The target is FrhD from the methanogenic archaeon Methanosphaera, and the sequence used may be a single domain of it. The binder is a 91-residue helical minibinder.

Target sequence: MSYNHENLIVGCGNILFGDDGFGPKVIEYMKENNVEIPGDTCLIDGGTSAPHYIFTLPQDKWKNIIIIDIALLNKKPGTIEVLNLNQVKEEDRYMDIHGISATYPLHDLEDRINIQIVGCQPENVPQDMDLELTETLNASIPEAVEITIKLLNKMLK

Starting binder: DKQFVKDLAEIIEISKKIVKKTLYSLGNPKEGDKIVAKLQGLKDFVKESPGKASRDDLLDALARILKEYYNKIGINIPKETIKDVLRIIFQ

Backbone model:
């Protein structure tokens, strides 16, 4: 299985744990609202799968990857920032994408692929299963989409 | 996949028994009960809501609960390592 596109937008996280579902929920929102995506770009609900096999597959066409996930920014919940891999690597937490520097070869790709993270400060990632985002993070989804599209347009230039 | 759900439920039951026996033996019955309840909750979700979450997301959830257990018995192992072992089991 391979992704034959120049650009990837990947929502990462586990929808079973509250705000950790943010990345996948942004992808769902983009698909449900038919958001126009520039370039040869694939929208991927990566869940917790993306770090394991999407990013380790051979891919000659990849130019740009945008990862949408939560990030511990030490900001108020719902704050969104664009980060590079080194900034994510220094964060104190992880789920699937935040462990990416330790277990996946994504850093081997950064010499030839432009990789950026749209990270959102979570409000609540419960220890018990919860299928819902907090109201704060749910309200941040349209802004995450706007930032992602603006970022992709810059990367395509 | 019905076979994946069945196998996952069986591993969760085995995990519940081990967690309970070990934490009770170590004098931590309250922590044992809390972790067993989380394992039961995951089992119930898997059986009652098939297809609502991917295999990897379900294994991630199990790995998080097992990480909590390992922490309580003094073993510091990354959640992703636990998840990788689970992926091998379910190949």
């Amino acid at each position: 299985m391979s992704y034959n596109h120049e650009n990837l937008i990947v929502g990462c996280g586990n929808i079973l744990f509250g705000d950790d579902g943010f990345g996948p929920k942004v992808i769902e929102y983009m698909k449900e609202n038919n958001v126009e995506i520039p370039g040869d770009t694939c929208l991927i609900d990566g869940g917790t799968s993306a770090p394991h096999y999407i990013f380790t597959l051979p891919q000659d066409k990849w130019k740009n990857i945008i990862i949408i996930d939560i990030a511990l920014l030490n900001k108020k919940p719902g704050t969104i920032e664009v980060l590079n891999l080194n900034q994510v690597k220094e964060e104190d937490r992880y789920m699937d994408i935040h462990g990416i520097s330790a277990t996946y070869p994504l850093h081997d790709l950064e010499d030839r692929i432009n990789i950026q993270i749209v990270g959102c400060q979570p409000e609540n990632v419960p220890q018990d299963m919860d299928l819902e985002l907090t109201e704060t993070l749910n309200a941040s989804i349209p802004e995450a989409v706007e930032i992602t599209i603006k970022l992709l347009n810059k990367m395509l230039k | 996949d019905k076979q994946f759900v069945k196998d996952l439920a069986e591993i969760i039951e085995i995990s519940k028994k081990i967690v309970k026996k070990t934490l009770y033996s170590l004098g931590n019955p309250k922590e044992g009960d809390k972790i067993v309840a989380k394992l039961q909750g995951l089992k119930d979700f898997v059986k009652e809501s098939p297809g609502k979450a991917s295999r990897d997301d379900l294994l991630d959830a199990l790995a998080r609960i097992l990480k909590e257990y390992y922490n309580k018995i003094g073993i510091n192992i990354p959640k992703e390592t636990i998840k990788d072992v689970l992926r091998i089991i379910f190949q």

The site spans the target's loop residues G13 to F17, G47 to S49, Q127 to M129 and L131, along with helical residues including D20, H52 and Y53. All structures and outcomes here are computed predictions, untested by experiment. Each trial mutates the template, the best design so far, and is compared with it.

## Trial 1: K83Y

K83Y, in binder helix 4, is predicted to diminish binding sharply. The lysine hydrogen bonds to the backbone and side chain of target T48, while the variant cannot be placed reliably. A rigid ring probably cannot mimic that flexible amine.

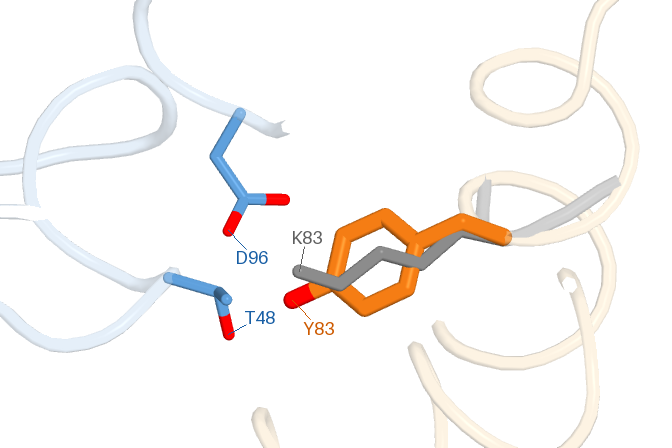
K83Y overlaid on the template's pose near target T48 and D96, with the old side chain gray, the new one orange and target residues blue. Only one of the repeated predictions is pictured each time, with dashes for its possible hydrogen bonds; a bond that most other predictions lack is treated as absent in the text.

## Trial 2: R87W

R87W, a turn further along helix 4, is predicted to bind much worse. The arginine rests against target H52. Tryptophan yields no dependable complex, perhaps because it is too broad or lacks the charge.

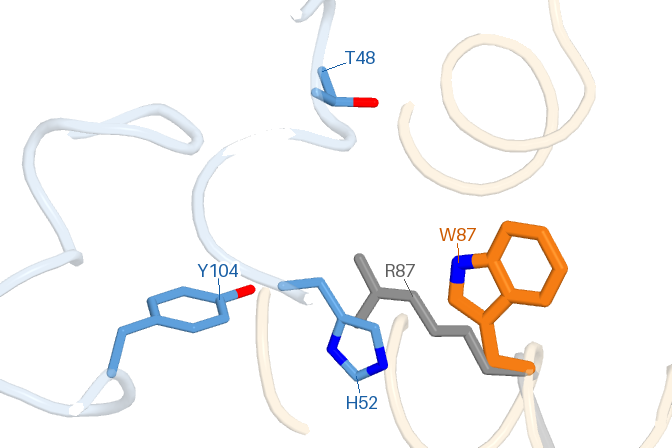
R87W overlaid on the template's pose, with target T48, H52 and Y104.

## Trial 3: D60T

In binder helix 3, D60T is strongly disfavored by the calculation. The aspartate hydrogen bonds to target N14 and lies against T48. The variant's placement is uncertain, but threonine's hydroxyl may be too short to bridge these loops.

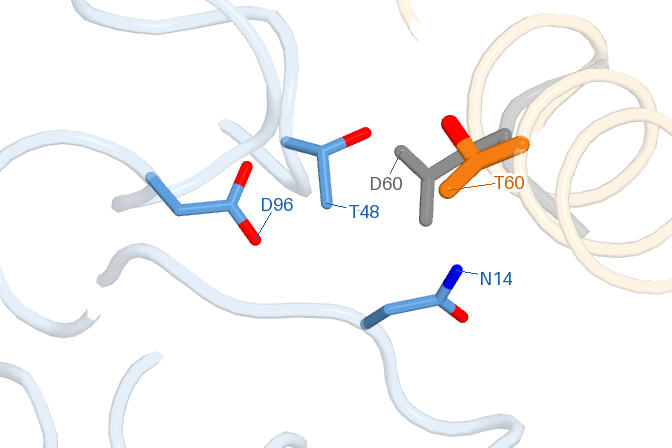
D60T with target N14, T48 and D96.

## Trial 4: R64M

R64M, also in helix 3, is expected to hurt. The arginine leans on target F17 and forms a salt bridge with D20. Methionine offers a flexible nonpolar chain but no charge, which may be why no convincing complex emerges.

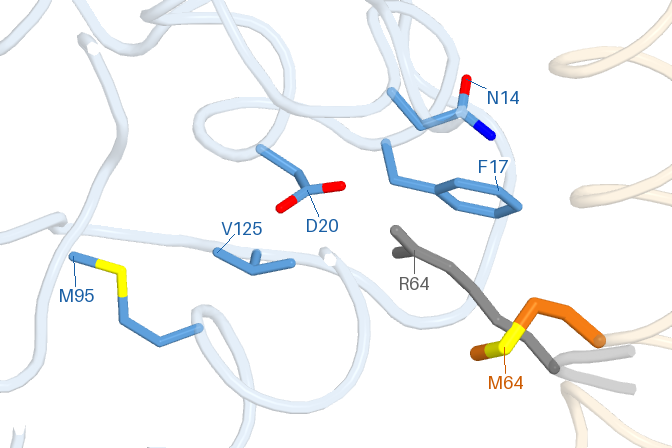
R64M with target N14, F17, D20, M95 and V125.

## Trial 5: D60S

D60S is predicted to bind worse, though less severely than D60T. Its docking is again unresolved. Since unbranched serine also falls short, contact with target N14 and T48 seems to need the carboxylate's reach or charge.

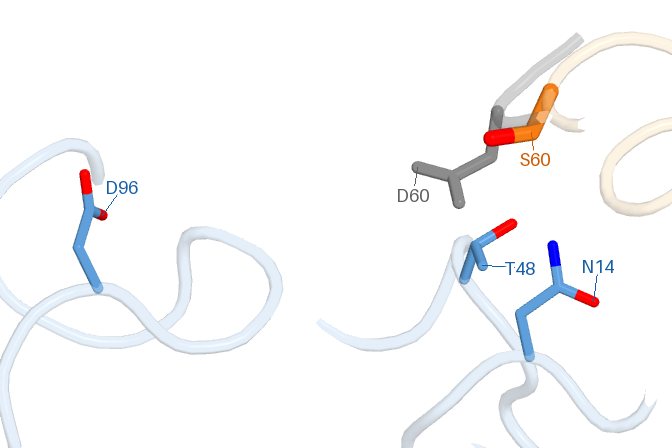
D60S with target N14, T48 and D96.

## Trial 6: R64Y

The calculation heavily disfavors R64Y. Tyrosine could in principle stack on target F17, but it cannot form the salt bridge with D20, and the model finds no trustworthy arrangement.

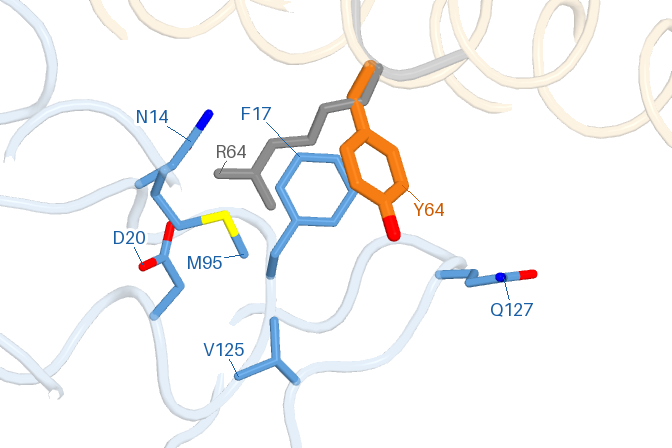
R64Y overlaid on the template's pose, with target N14, F17, D20, M95, V125 and Q127.

## Trial 7: R87Q

R87Q is expected to hurt considerably, leaving the binder's position in doubt. Glutamine is slim and polar, so bulk alone cannot explain both mutations here. Arginine's length or charge probably matters beside target H52.

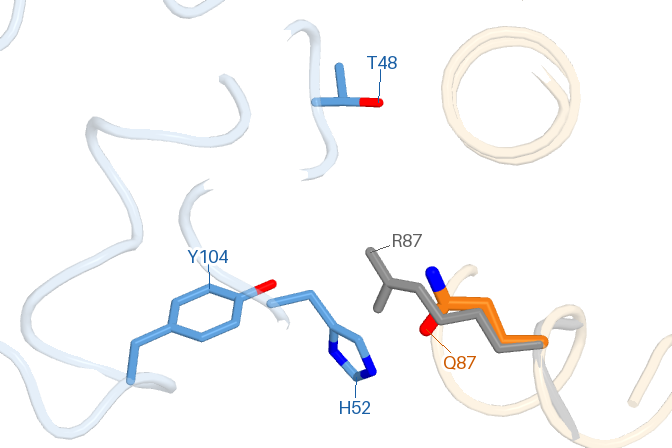
R87Q overlaid on the template's pose, with target T48, H52 and Y104.

## Trial 8: R64L

R64L is predicted to diminish binding greatly and gives no reliable complex. Like methionine and tyrosine, leucine offers target F17 a nonpolar surface but leaves D20 without a countercharge, the likely common cause. The starting design remains the template.

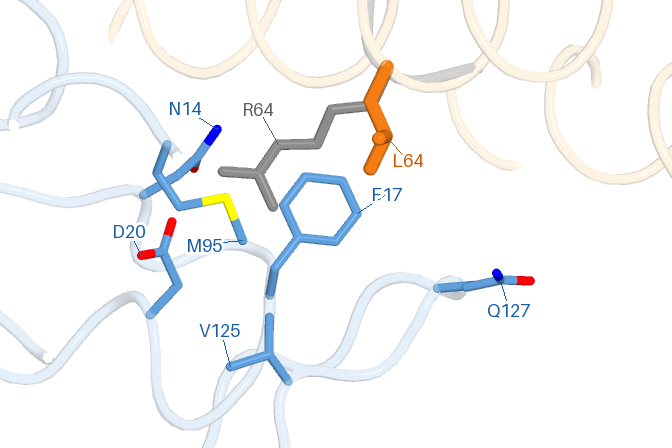
R64L overlaid on the template's pose, with target N14, F17, D20, M95, V125 and Q127.

## Trial 9: D57N

D57N, in helix 3, is predicted to boost binding. Asparagine keeps the packing and the main-chain hydrogen bond with target N14, gives up the aspartate's bonds to T48 and now touches L16. Elsewhere, binder D56 gains a hydrogen bond to the T48 backbone, and R87 one to S49. A neutral amide, able to donate hydrogen bonds, plausibly suits these loops better than another carboxylate. D57N joins the template.

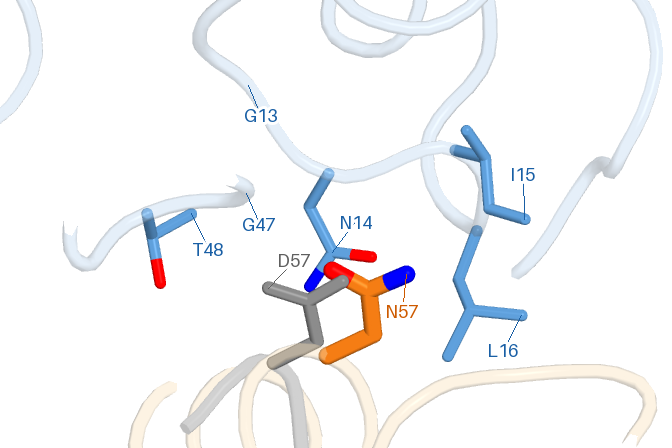
D57N with target G13, N14, I15, L16, G47 and T48.

## Trial 10: N57Y

N57Y is predicted to bind worse. Tyrosine retains the contacts with target N14 and L16, spreads onto I15, G47 and T48, and hydrogen bonds to D45. However, the template's salt bridge between binder K38 and target D128 disappears. The ring may nudge the binder out of position despite touching more of the target.

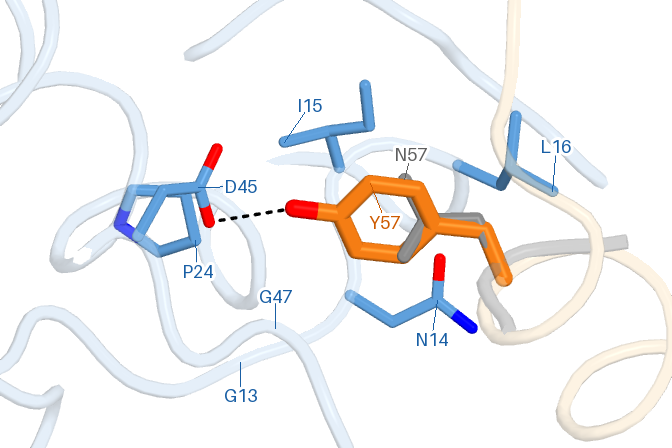
N57Y with target G13, N14, I15, L16, P24, D45 and G47.

## Trial 11: K38Q

K38Q, in binder helix 2, leaves predicted binding about the same and is not kept. The salt bridge with target D128 becomes a hydrogen bond, so a neutral polar partner appears sufficient. Losing that charge pair is therefore unlikely to explain N57Y by itself.

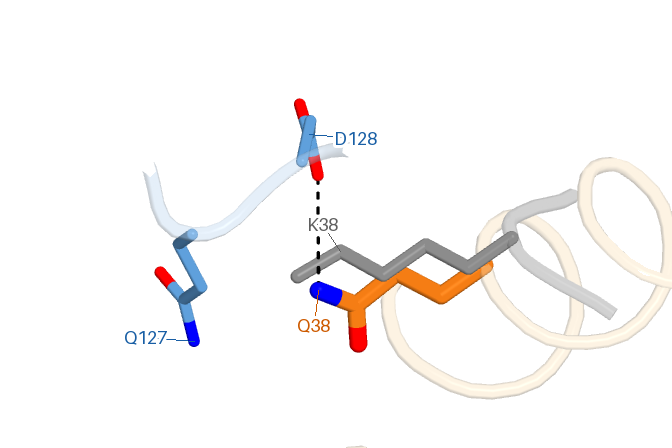
K38Q with target Q127 and D128.

## Trial 12: K83H

K83H is expected to hurt badly. The lysine hydrogen bonds to target T48, whereas the histidine variant has no well-defined placement. Shorter and mostly uncharged, histidine probably cannot reproduce that interaction.

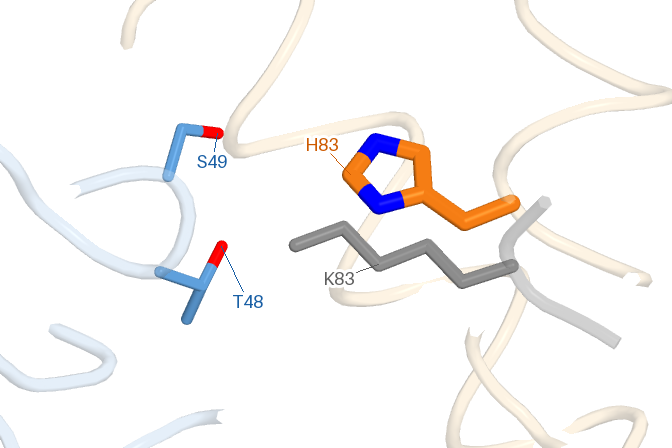
K83H with target T48 and S49.

## Trial 13: D56N

D56N, in helix 3, is predicted to bind far worse. The aspartate nestles against target T48 and hydrogen bonds to its backbone, its side chain and S49. Asparagine still bonds to S49 but holds T48 only through its own main chain, and binder R87 loses its bond to S49. The swap favored at neighboring position 57 thus seems to remove a needed acceptor or charge here.

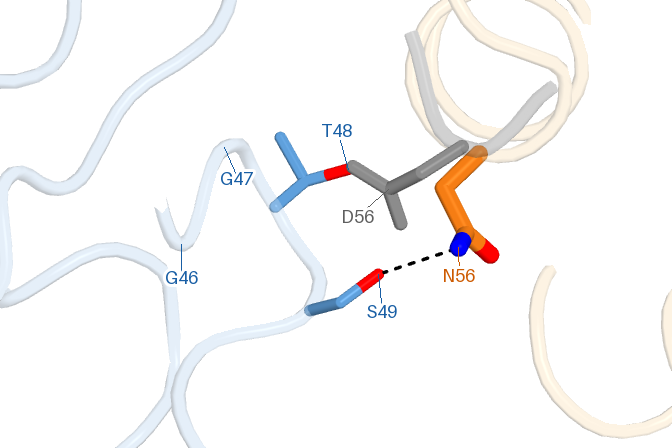
D56N with target G46, G47, T48 and S49.

## Trial 14: E68Q

E68Q, in helix 3, is favored by the calculation. The glutamate has no lasting target contact, and glutamine only grazes Q127. Meanwhile, binder N57 gains hydrogen bonds to the backbone of target G13 and I15 and stops packing against L16. The local contact hardly explains the gain, though less negative charge near an acidic target may contribute. E68Q is carried forward.

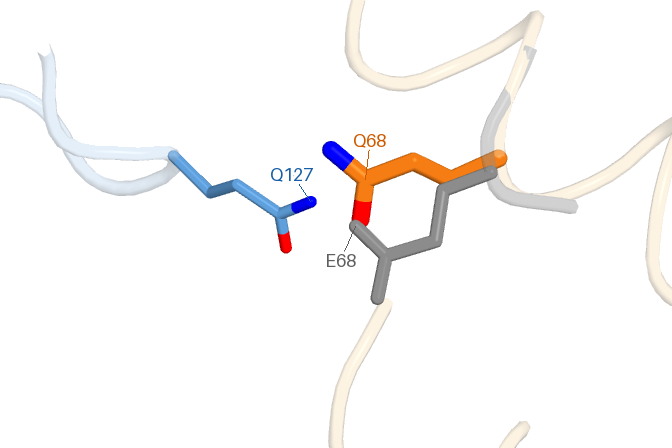
E68Q with target Q127.

## Trial 15: K83L

K83L is predicted to diminish binding. Leucine merely brushes target T48 where lysine hydrogen bonds to it, and a new bond from binder R87 to the T48 backbone does not compensate. Together with the tyrosine and histidine results, this suggests a need for a long, positively charged donor.

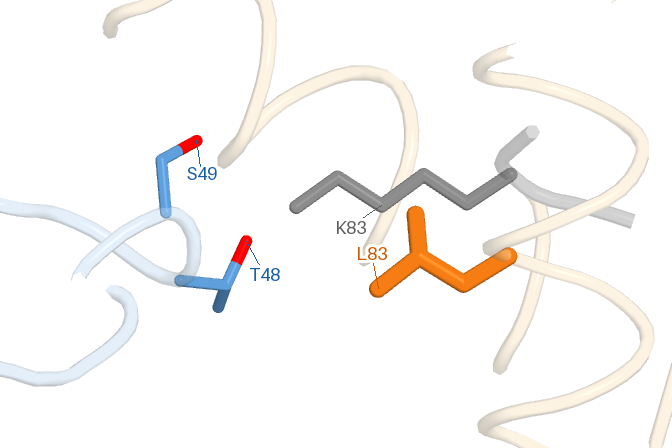
K83L with target T48 and S49.

## Trial 16: A61L

A61L, in helix 3, is predicted to bind much worse. The alanine's methyl group sits against target F17, and with leucine the complex becomes uncertain. There is probably no room for a larger side chain.

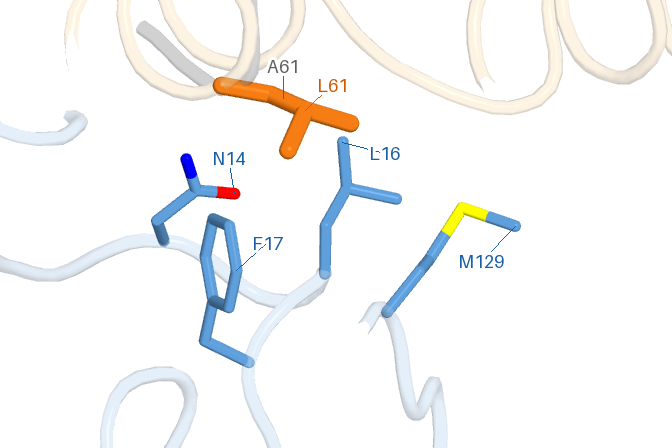
A61L with target N14, L16, F17 and M129.

## Trial 17: G41K

G41K, in helix 2, is expected to help. Glycine makes no persistent target contact, while lysine lies along target M129 and hydrogen bonds to its backbone. Its hydrocarbon stem and terminal amine appear to suit both parts of that residue, and replacing glycine may also steady the helix. G41K is kept.

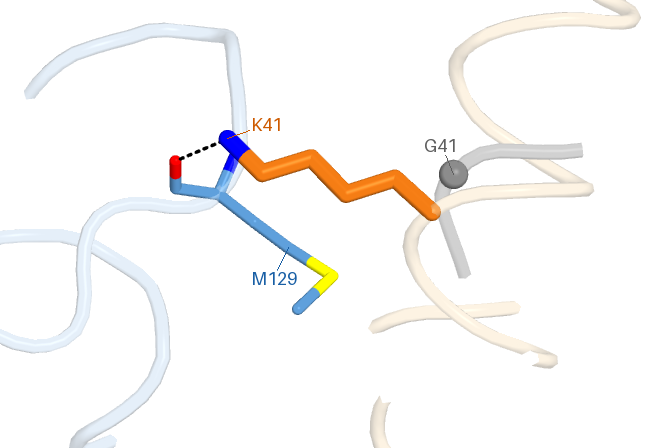
G41K with target M129.

## What the target wants

The best design carries G41K/D57N/E68Q and is predicted to bind far better than the start, with a confidently modelled interface.

Final binder: DKQFVKDLAEIIEISKKIVKKTLYSLGNPKEGDKIVAKLQKLKDFVKESPGKASRDNLLDALARILKQYYNKIGINIPKETIKDVLRIIFQ

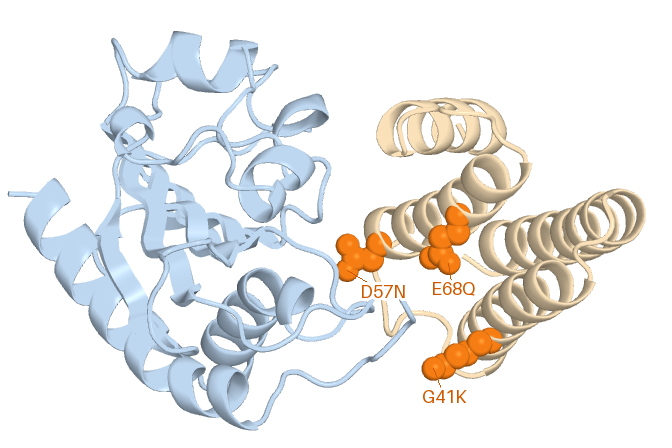
The final complex, with the target pale blue, the binder pale orange and the side chains that differ from the start as orange spheres.

The predictions favor a polar network around target N14, T48 and S49. On the binder, this means aspartates at 56 and 60, a compact neutral asparagine at 57 for the G13 to I15 backbone, lysine at 83, and arginine at 87, which in the final model reaches S49 and Y53. Beside target F17, they favor a small alanine at 61 and an arginine at 64 that also pairs with D20.

Binder L42, F45 and A53 supply nonpolar contacts across target I15, L16, M129 and L131, although none is tested by mutation. Around the edge, the calculation prefers lysine at 41 against M129 and glutamine over glutamate at 68, while either lysine or glutamine serves at 38.

The changes it disfavors are removing the charge at 56, 60, 64, 83 or 87, placing aromatic rings in the polar network, and adding bulk at 57 or 61.